Replacements in a binder for CheW, worked one at a time

The target is the chemotaxis protein CheW from a Gemmatimonadaceae bacterium, with the sequence MGSTRTLLFRVGERVYGCDIAAVREIVPFRPATRLPGAPPYVLGLINLRGILTTVLDLGGWLEPERSPAEGGSIVLVDHGARHVGLAVDEMLDVQGIVPEPLGDVASGRGGVLKGVGRMDETVVILLDVSTLVEQVLA
The starting binder has the sequence SKKERRRRILRIINEYYSKYKDKGVDSQSIAEAMLFALKHNGFKDVKFPENYEGVDPEDLLKRMKKLAEQQ

Modelled complex:
């Protein structure tokens, strides 16, 4: 049973994590240029050193009734040639997390919710950010 | 109407070109932004089949206009 180096962050009242190997960079939240016609969880575009990056509101995607993200951090991930950022409410830590499966049908959101783990007494919901980006950008 | 469709596609292309042409943004990024904008404005069937890495912005615009006119 092995642990995975996991980037931990908070969205709403829950703690989430993703494999640190999927993360290119973490930057402070900044306003995005809106994309008319895009779903509410697409905040828009930011220009990071000449690369346009699509910013997704992870909280809005996970819980559609939530208010749009207005602060926190952006976790930058790459997916092929696509540059995507995930807005999260608070960066927490990087820790080794031992994943436990969610069970059968409860994988959730087409495989984006891949398992759970623990940070001390706190349950961590583990995300496959590559799968998330594929679903949002498809 | 094919003409109205092309006009709307061209409007989006020109909007994103104008917004980013002088901002130090590479042409592949501008093209991806155009495609993403087209997808979310009802034109998800539009494809830009080339790689635009290293293409200068004015040449990018010419290529995008040509492809849009074929829609």
């Amino acid at each position: 049973m092995g642990s995975t180096r996991t980037l931990l962050f908070r969205v709403g009242e829950r703690v989430y994590g993703c494999d640190i190997a999927a993360v290119r960079e973490i930057v402070p939240f900044r306003p995005a240029t809106r994309l008319p016609g895009a779903p509410p969880y697409v905040l828009g575009l930011i220009n990071l050193r000449g690369i346009l990056t699509t910013v997704l509101d992870l909280g809005g995607w996970l819980e559609p009734e939530r208010s749009p993200a207005e602060g926190g951090s952006i976790v930058l991930v790459d997916h092929g040639a696509r540059h995507v950022g995930l807005a999260v409410d608070e960066m927490l830590d990087v820790q080794g997390i031992v994943p436990e499966p969610l069970g059968d049908v409860a994988s959730g959101r087409g495989g984006v919710l891949k398992g759970v783990g623990r940070m001390d007494e706190t349950v961590v919901i583990l995300l496959d950010v590559s799968t998330l980006v594929e679903q949002v950008l498809a | 109407s094919k003409k109205e469709r092309r006009r709307r596609i061209l409007r989006i292309i020109n909007e994103y070109y104008s917004k980013y042409k002088d901002k130090g943004v590479d042409s592949q990024s501008i093209a991806e932004a155009m495609l993403f904008a087209l997808k979310h404005n009802g034109f998800k069937d539009v494809k830009f089949p080339e790689n635009y890495e290293g293409v200068d912005p004015e040449d990018l615009l010419k290529r995008m206009k040509k492809l849009a006119e074929q829609q």
Every structure and every binding outcome described here comes from a computer model's predictions, not from a laboratory measurement.

Lys65 lies on the binder's third helix and has no steady contact with the target. Take the starting design as the reference, the best design so far. Does replacing Lys65 to Arg make the binder stick better? No, predicted binding stays roughly where it was, and the reference stands. The model gives no dependable placement for Arg65. Both side chains are positively charged, and the old one was touching nothing, so a flat result is unsurprising.

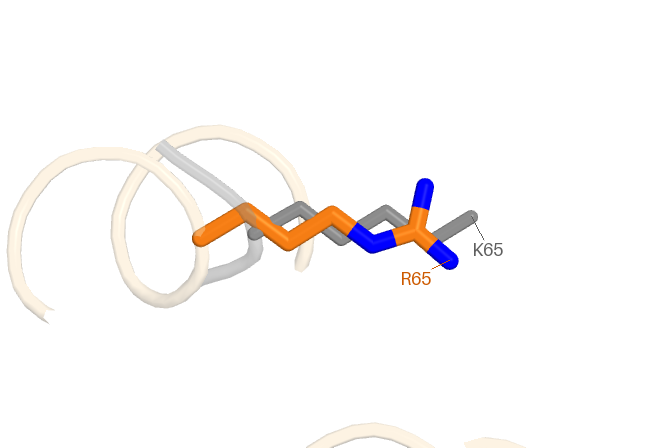
Lys65 to Arg, with the old side chain in gray and the new one in orange; target residues are drawn in blue where they are close enough, and here none is. Dashes in these pictures mark polar contacts in a single prediction; the description keeps to bonds found in a majority of the models.

Asp26 sits in the loop between the binder's first two helices, where its backbone hydrogen-bonds with the backbone of the target's Gly50. Is the target bound more firmly after Asp26 to Thr? Yes, more firmly, by the model's prediction, and this design becomes the reference. The backbone bond to Gly50 survives. Binder Ser29 now also packs against target Ile51, while Tyr16 loses Leu35 and Glu32 loses its salt bridge with Arg82. The contacts alone don't account for the gain; shedding a negative charge that had no partner may contribute.

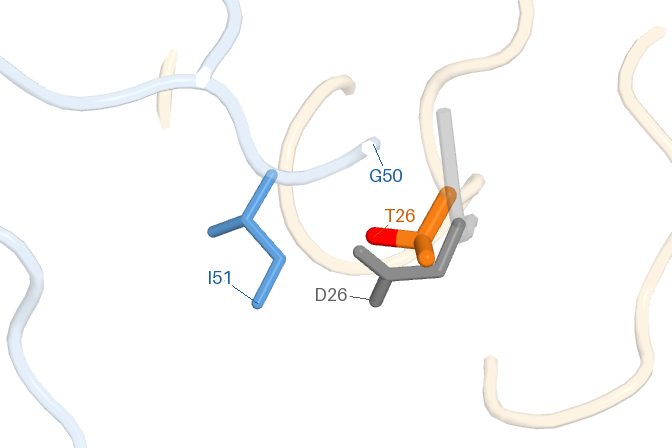
Asp26 to Thr, with the target's Gly50 and Ile51.

Now two replacements arrive together: Tyr16 to Lys on the first helix and Phe36 to Tyr on the second. Tyr16 has only marginal contact with target residues Leu35, Pro36 and Leu45, whereas Phe36 is packed among Leu35, Val42, Thr54 and Leu137. What is the verdict on the pair? Strongly unfavourable: predicted binding drops a long way, and the reference is kept. Neither new side chain has a placement that can be trusted. A likely reason is that both changes bring polarity to a mostly greasy surface, but the pair cannot show which one does the harm.

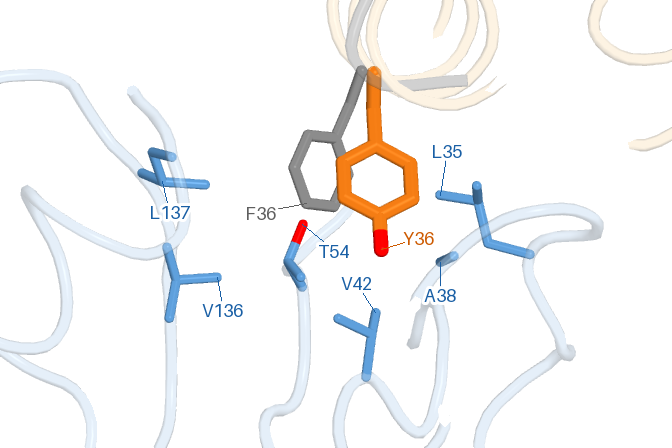
Phe36 to Tyr, laid onto the earlier design's pose, with the target's Leu35, Ala38, Val42, Thr54, Val136 and Leu137.

His40, on the second helix, packs against the target's loop residues Ala38 and Pro39. Does His40 to Phe weaken or strengthen the grip? It strengthens it, the model predicts, and the new design is the reference from here. Phe40 keeps Ala38 and Pro39 and adds Leu35 and Val42. Tyr16 regains Leu35, although Phe36 gives up that same residue and Lys39 loses a hydrogen bond to the backbone of Val136. Phenylalanine is less polar than histidine, which probably suits this greasy patch better.

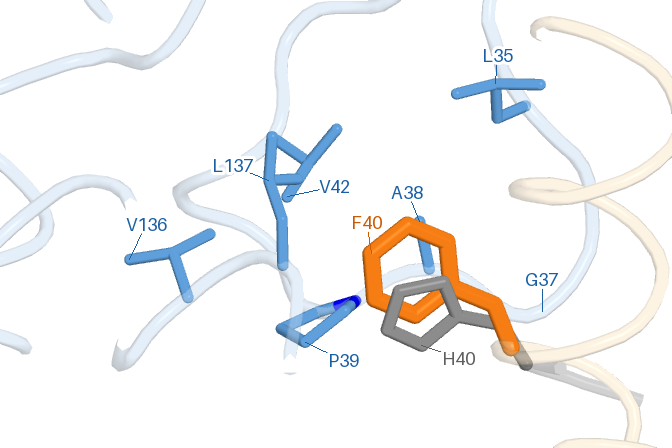
His40 to Phe, with the target's Leu35, Gly37, Ala38, Pro39, Val42, Val136 and Leu137.

Ala33 is a small residue on the second helix, packed against the target's Leu45. What does Ala33 to Ile do to binding? It weakens it severely, according to the prediction, so the reference is unchanged. No reliable position emerges for Ile33. Isoleucine is greasy, like its neighbours on the target, so polarity is not the obvious problem; its greater bulk is the likelier one.

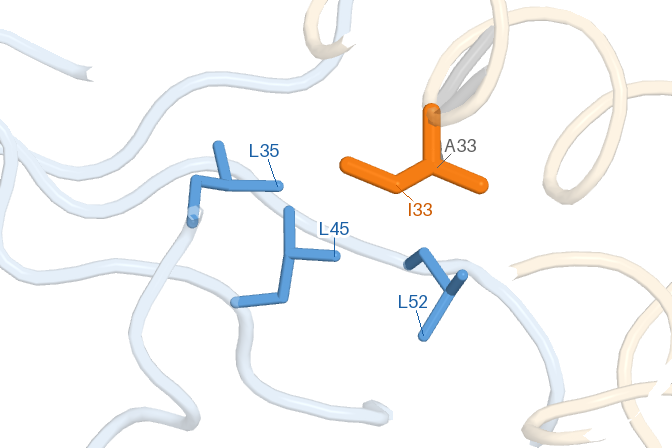
Ala33 to Ile, with the target's Leu35, Leu45 and Leu52.

Asn41, near the end of the second helix, uses its side chain to hydrogen-bond to the backbone of the target's Pro36. Would Asn41 to Gln, a longer side chain with the same amide group, make the binder hold better? Yes, predicted binding improves, and the Gln41 design becomes the reference. The hydrogen bond is gone; Gln41 packs against Pro36 instead, and neighbouring Phe40 adds a contact with Gly37. The extra length may favour packing here, and that packing seems to make up for the lost bond.

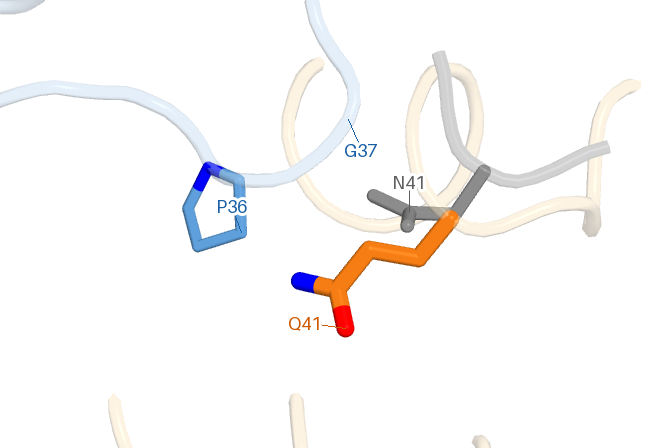
Asn41 to Gln, with the target's Pro36 and Gly37.

Another pair comes next: Ser18 to Asn on the first helix, and Ile30 to Leu on the second. Ser18 has no steady contact with the target, and Ile30 only grazes Leu52. Is the target held more firmly than by the reference? Yes, more firmly, in the model's estimate, and both replacements are carried forward. Asn18 still touches nothing steadily, while Leu30 now packs against Leu52; Val25 loses its contact with Asn47. The new packing makes Leu30 the more visible candidate for the gain, but the two replacements are not separated, so the credit stays open.

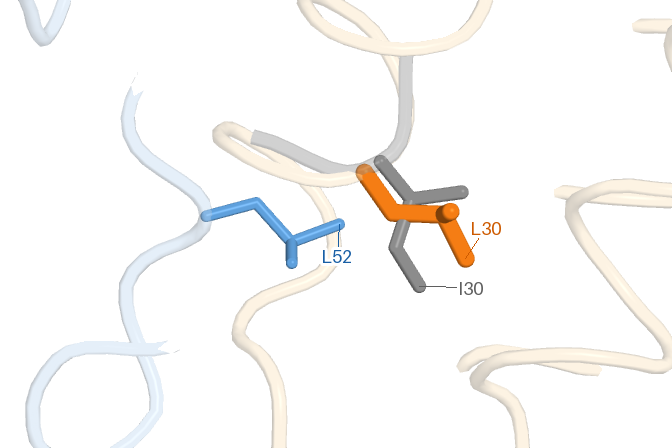
Ile30 to Leu, with the target's Leu52.

Position 36 returns, this time alone. In the current reference, Phe36 packs against the target's Thr54, Arg82 and Leu137. What verdict does Phe36 to Leu earn? Favourable: predicted binding goes up, and Leu36 enters the reference. The new side chain keeps Thr54 and Leu137, drops Arg82 and picks up Leu35. Leucine is smaller than phenylalanine yet still greasy, so this site probably needs a nonpolar side chain more than it needs an aromatic ring.

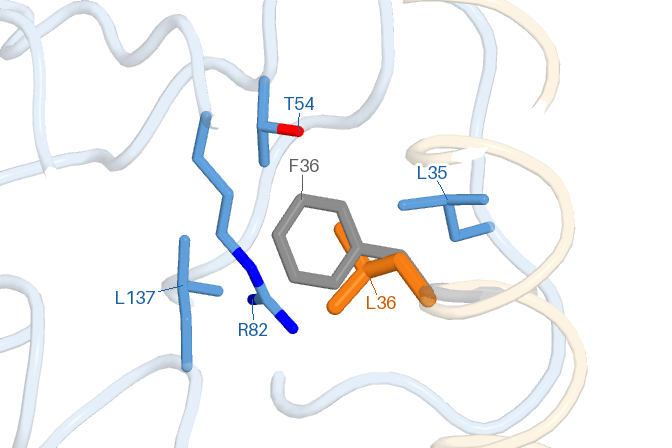
Phe36 to Leu, with the target's Leu35, Thr54, Arg82 and Leu137.

Leu30 packs against the target's Leu52. Does Leu30 to Tyr loosen or tighten the hold? It loosens it greatly, the model predicts, and the reference keeps its leucine. Yet Tyr30 still packs against Leu52, Ala33 gains that residue too, and Lys39 trades packing on Leu137 for a hydrogen bond to its backbone. Val25 loses Gly50. These modest shifts don't explain so large a drop; the size and polarity of tyrosine are possible causes.

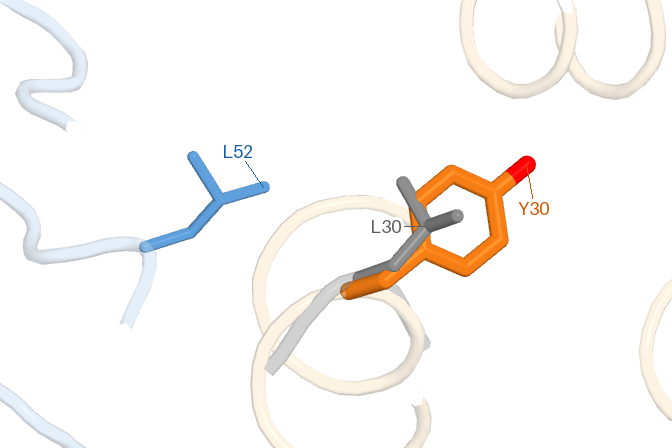
Leu30 to Tyr, with the target's Leu52.

Asp56 is a loop residue with no steady contact on the target. What does Asp56 to Ser do to binding? Nothing notable; it is predicted to hold steady, and the reference remains. Ser56 makes no steady contact either. Lys39 no longer packs on Leu137, with no visible cost. Removing a charge this far from the target appears to matter little.

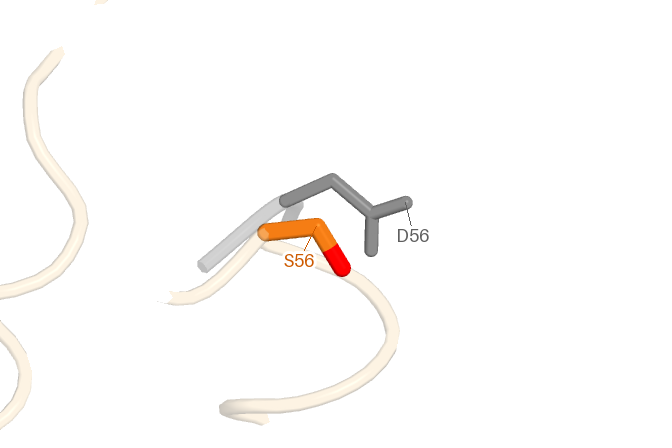
Asp56 to Ser, with no target residue close enough to be drawn.

Ala33, still packed against the target's Leu45, is tested again, now with a large aromatic residue that can also form hydrogen bonds. Does Ala33 to Tyr help the binder stick? No, predicted binding becomes far worse, and alanine stays in the reference. The surprise is how busy Tyr33 looks. It packs on Leu45, Leu52, Thr53 and Thr54, and its side chain hydrogen-bonds to Thr54 and to the backbone of Leu52, Thr54 and His83. Meanwhile Tyr16 loses Leu45, Leu30 loses Leu52, and Lys39 swaps packing on Leu137 for a hydrogen bond to its backbone. A bulky side chain probably disturbs its neighbours by more than its own contacts repay.

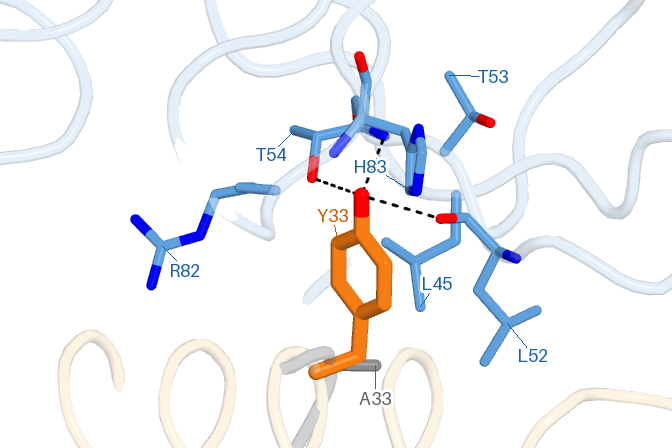
Ala33 to Tyr, with the target's Leu45, Leu52, Thr53, Thr54, Arg82 and His83.

Lys66, on the third helix, has no steady contact with the target. Does Lys66 to Glu, a reversal of charge, leave the target more firmly bound? No, just as firmly, by the prediction, so the reference is unaltered. Glu66 has no steady contact either, and without a partner nearby the sign of the charge seems to count for little.

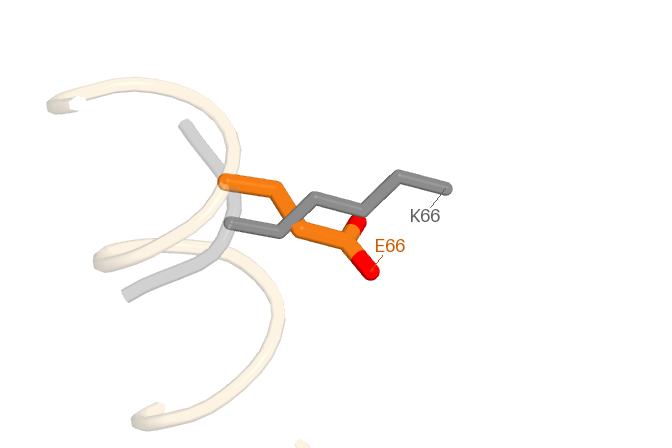
Lys66 to Glu, with no target residue close enough to be drawn.

Lys23, in the loop after the first helix, hydrogen-bonds to the target's Asn47 through its backbone. What should be made of Lys23 to Glu? It is neutral: predicted binding is flat, and the reference stays. Glu23 keeps the backbone bond to Asn47, while Lys39 loses its packing on Leu137. Since the backbone makes the contact at position 23, the side chain's charge is probably of little consequence.

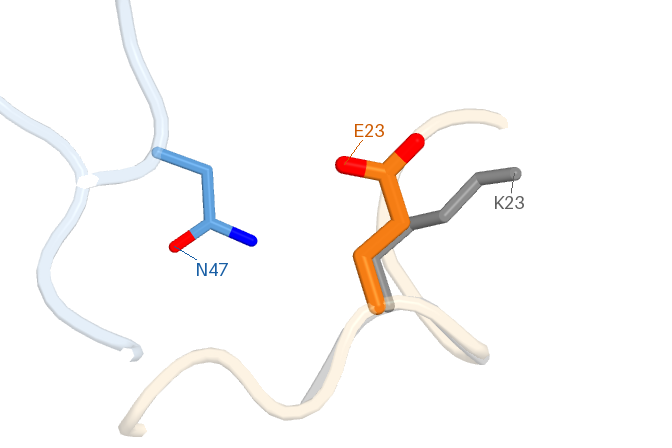
Lys23 to Glu, with the target's Asn47.

Lys39, on the second helix, packs against the target's Leu137 and Ala138, and its side chain hydrogen-bonds to the backbone of Ala138. Does Lys39 to Trp weaken or strengthen the grip? Neither; the predicted grip is essentially unchanged, and lysine is retained. Trp39 makes only slight contact with Leu137, and Leu36 loses both Leu35 and Leu137. On contacts alone a loss might be expected, so they don't explain this result.

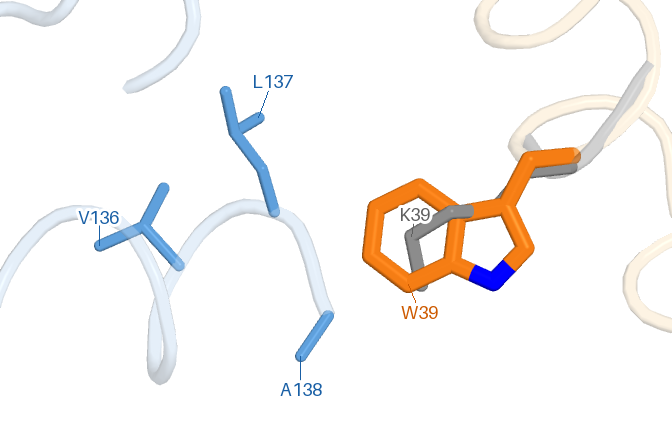
Lys39 to Trp, with the target's Val136, Leu137 and Ala138.

Lys44 lies in the loop after the second helix and touches nothing on the target steadily. What does Lys44 to Arg do? Nothing notable; binding is predicted to hold steady, and the reference is kept. Arg44 makes no steady contact, though Lys39 gains a hydrogen bond to the backbone of Leu137. The positive charge is conserved, in keeping with the flat result.

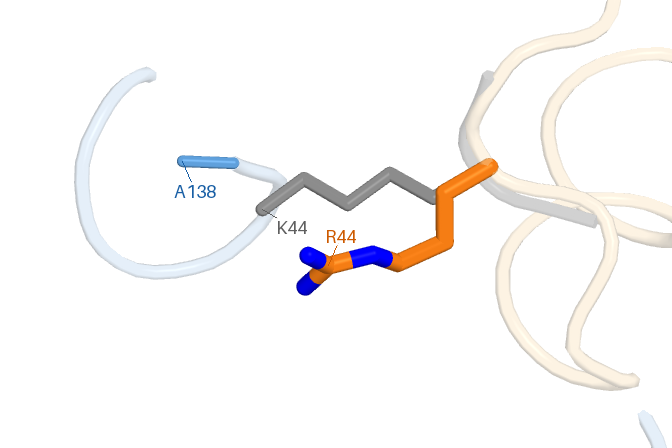
Lys44 to Arg, with the target's Ala138.

The same lysine can instead give way to an aromatic residue. Does Lys44 to Tyr make the binder stick better? No, predicted binding stays about where it was, and the reference is again unchanged. Tyr44 finds no steady contact, while Lys39 exchanges its packing on Leu137 for a hydrogen bond to that residue's backbone. Neither charge nor an aromatic ring appears to matter much at position 44.

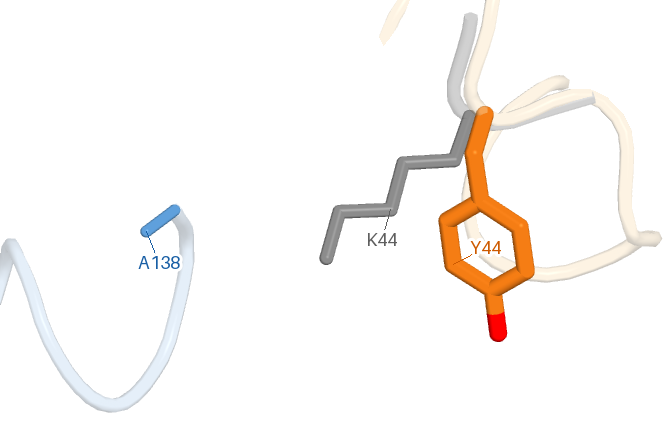
Lys44 to Tyr, with the target's Ala138.

The best design overall is therefore the reference set by Phe36 to Leu, which also carries Thr26, Phe40, Gln41, Asn18 and Leu30. It is predicted to bind far better than the starting design, and its sequence is SKKERRRRILRIINEYYNKYKDKGVTSQSLAEAMLLALKFQGFKDVKFPENYEGVDPEDLLKRMKKLAEQQ

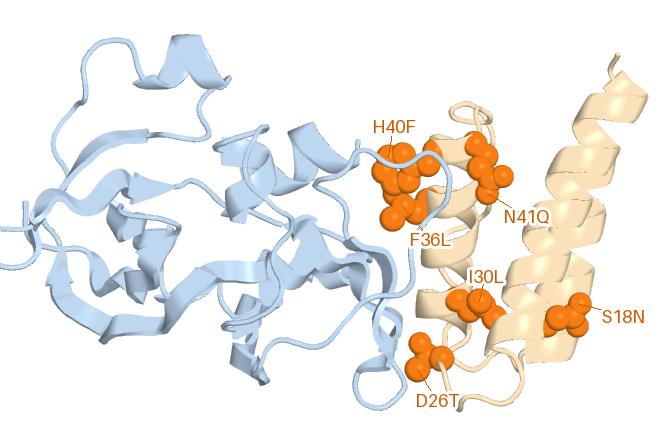
The whole final complex, with the target in pale blue, the binder in pale orange, and the side chains that differ from the start as orange spheres.

What does this target want from a binder? The predictions favor a second helix that presents a mostly greasy face. Position 40 favors phenylalanine over histidine, packed among the target's Leu35, Gly37, Ala38, Pro39 and Val42. Position 36 favors leucine over phenylalanine, against Leu35, Thr54 and Leu137; tyrosine there is doubtful, having failed only alongside Tyr16 to Lys. Position 33 should stay small, since isoleucine and tyrosine are both predicted to be very costly beside Leu45. At position 30, leucine suits Leu52 and tyrosine should be avoided, although leucine's advantage over isoleucine was seen only together with Ser18 to Asn. Glutamine is preferred to asparagine at position 41, next to Pro36.

In the loop, threonine is favored over aspartate at position 26, and the backbone bonds to Asn47 and Gly50 are worth keeping. Position 39 tolerates tryptophan as well as lysine. Tyr20, Val25, Ser29 and Glu32 also touch the target in the final model, but no replacement tests them. Positions 44, 56, 65 and 66 have little predicted effect on binding. The broadest caution comes from Tyr33: new contacts are no gain if the side chain making them is too large for its place.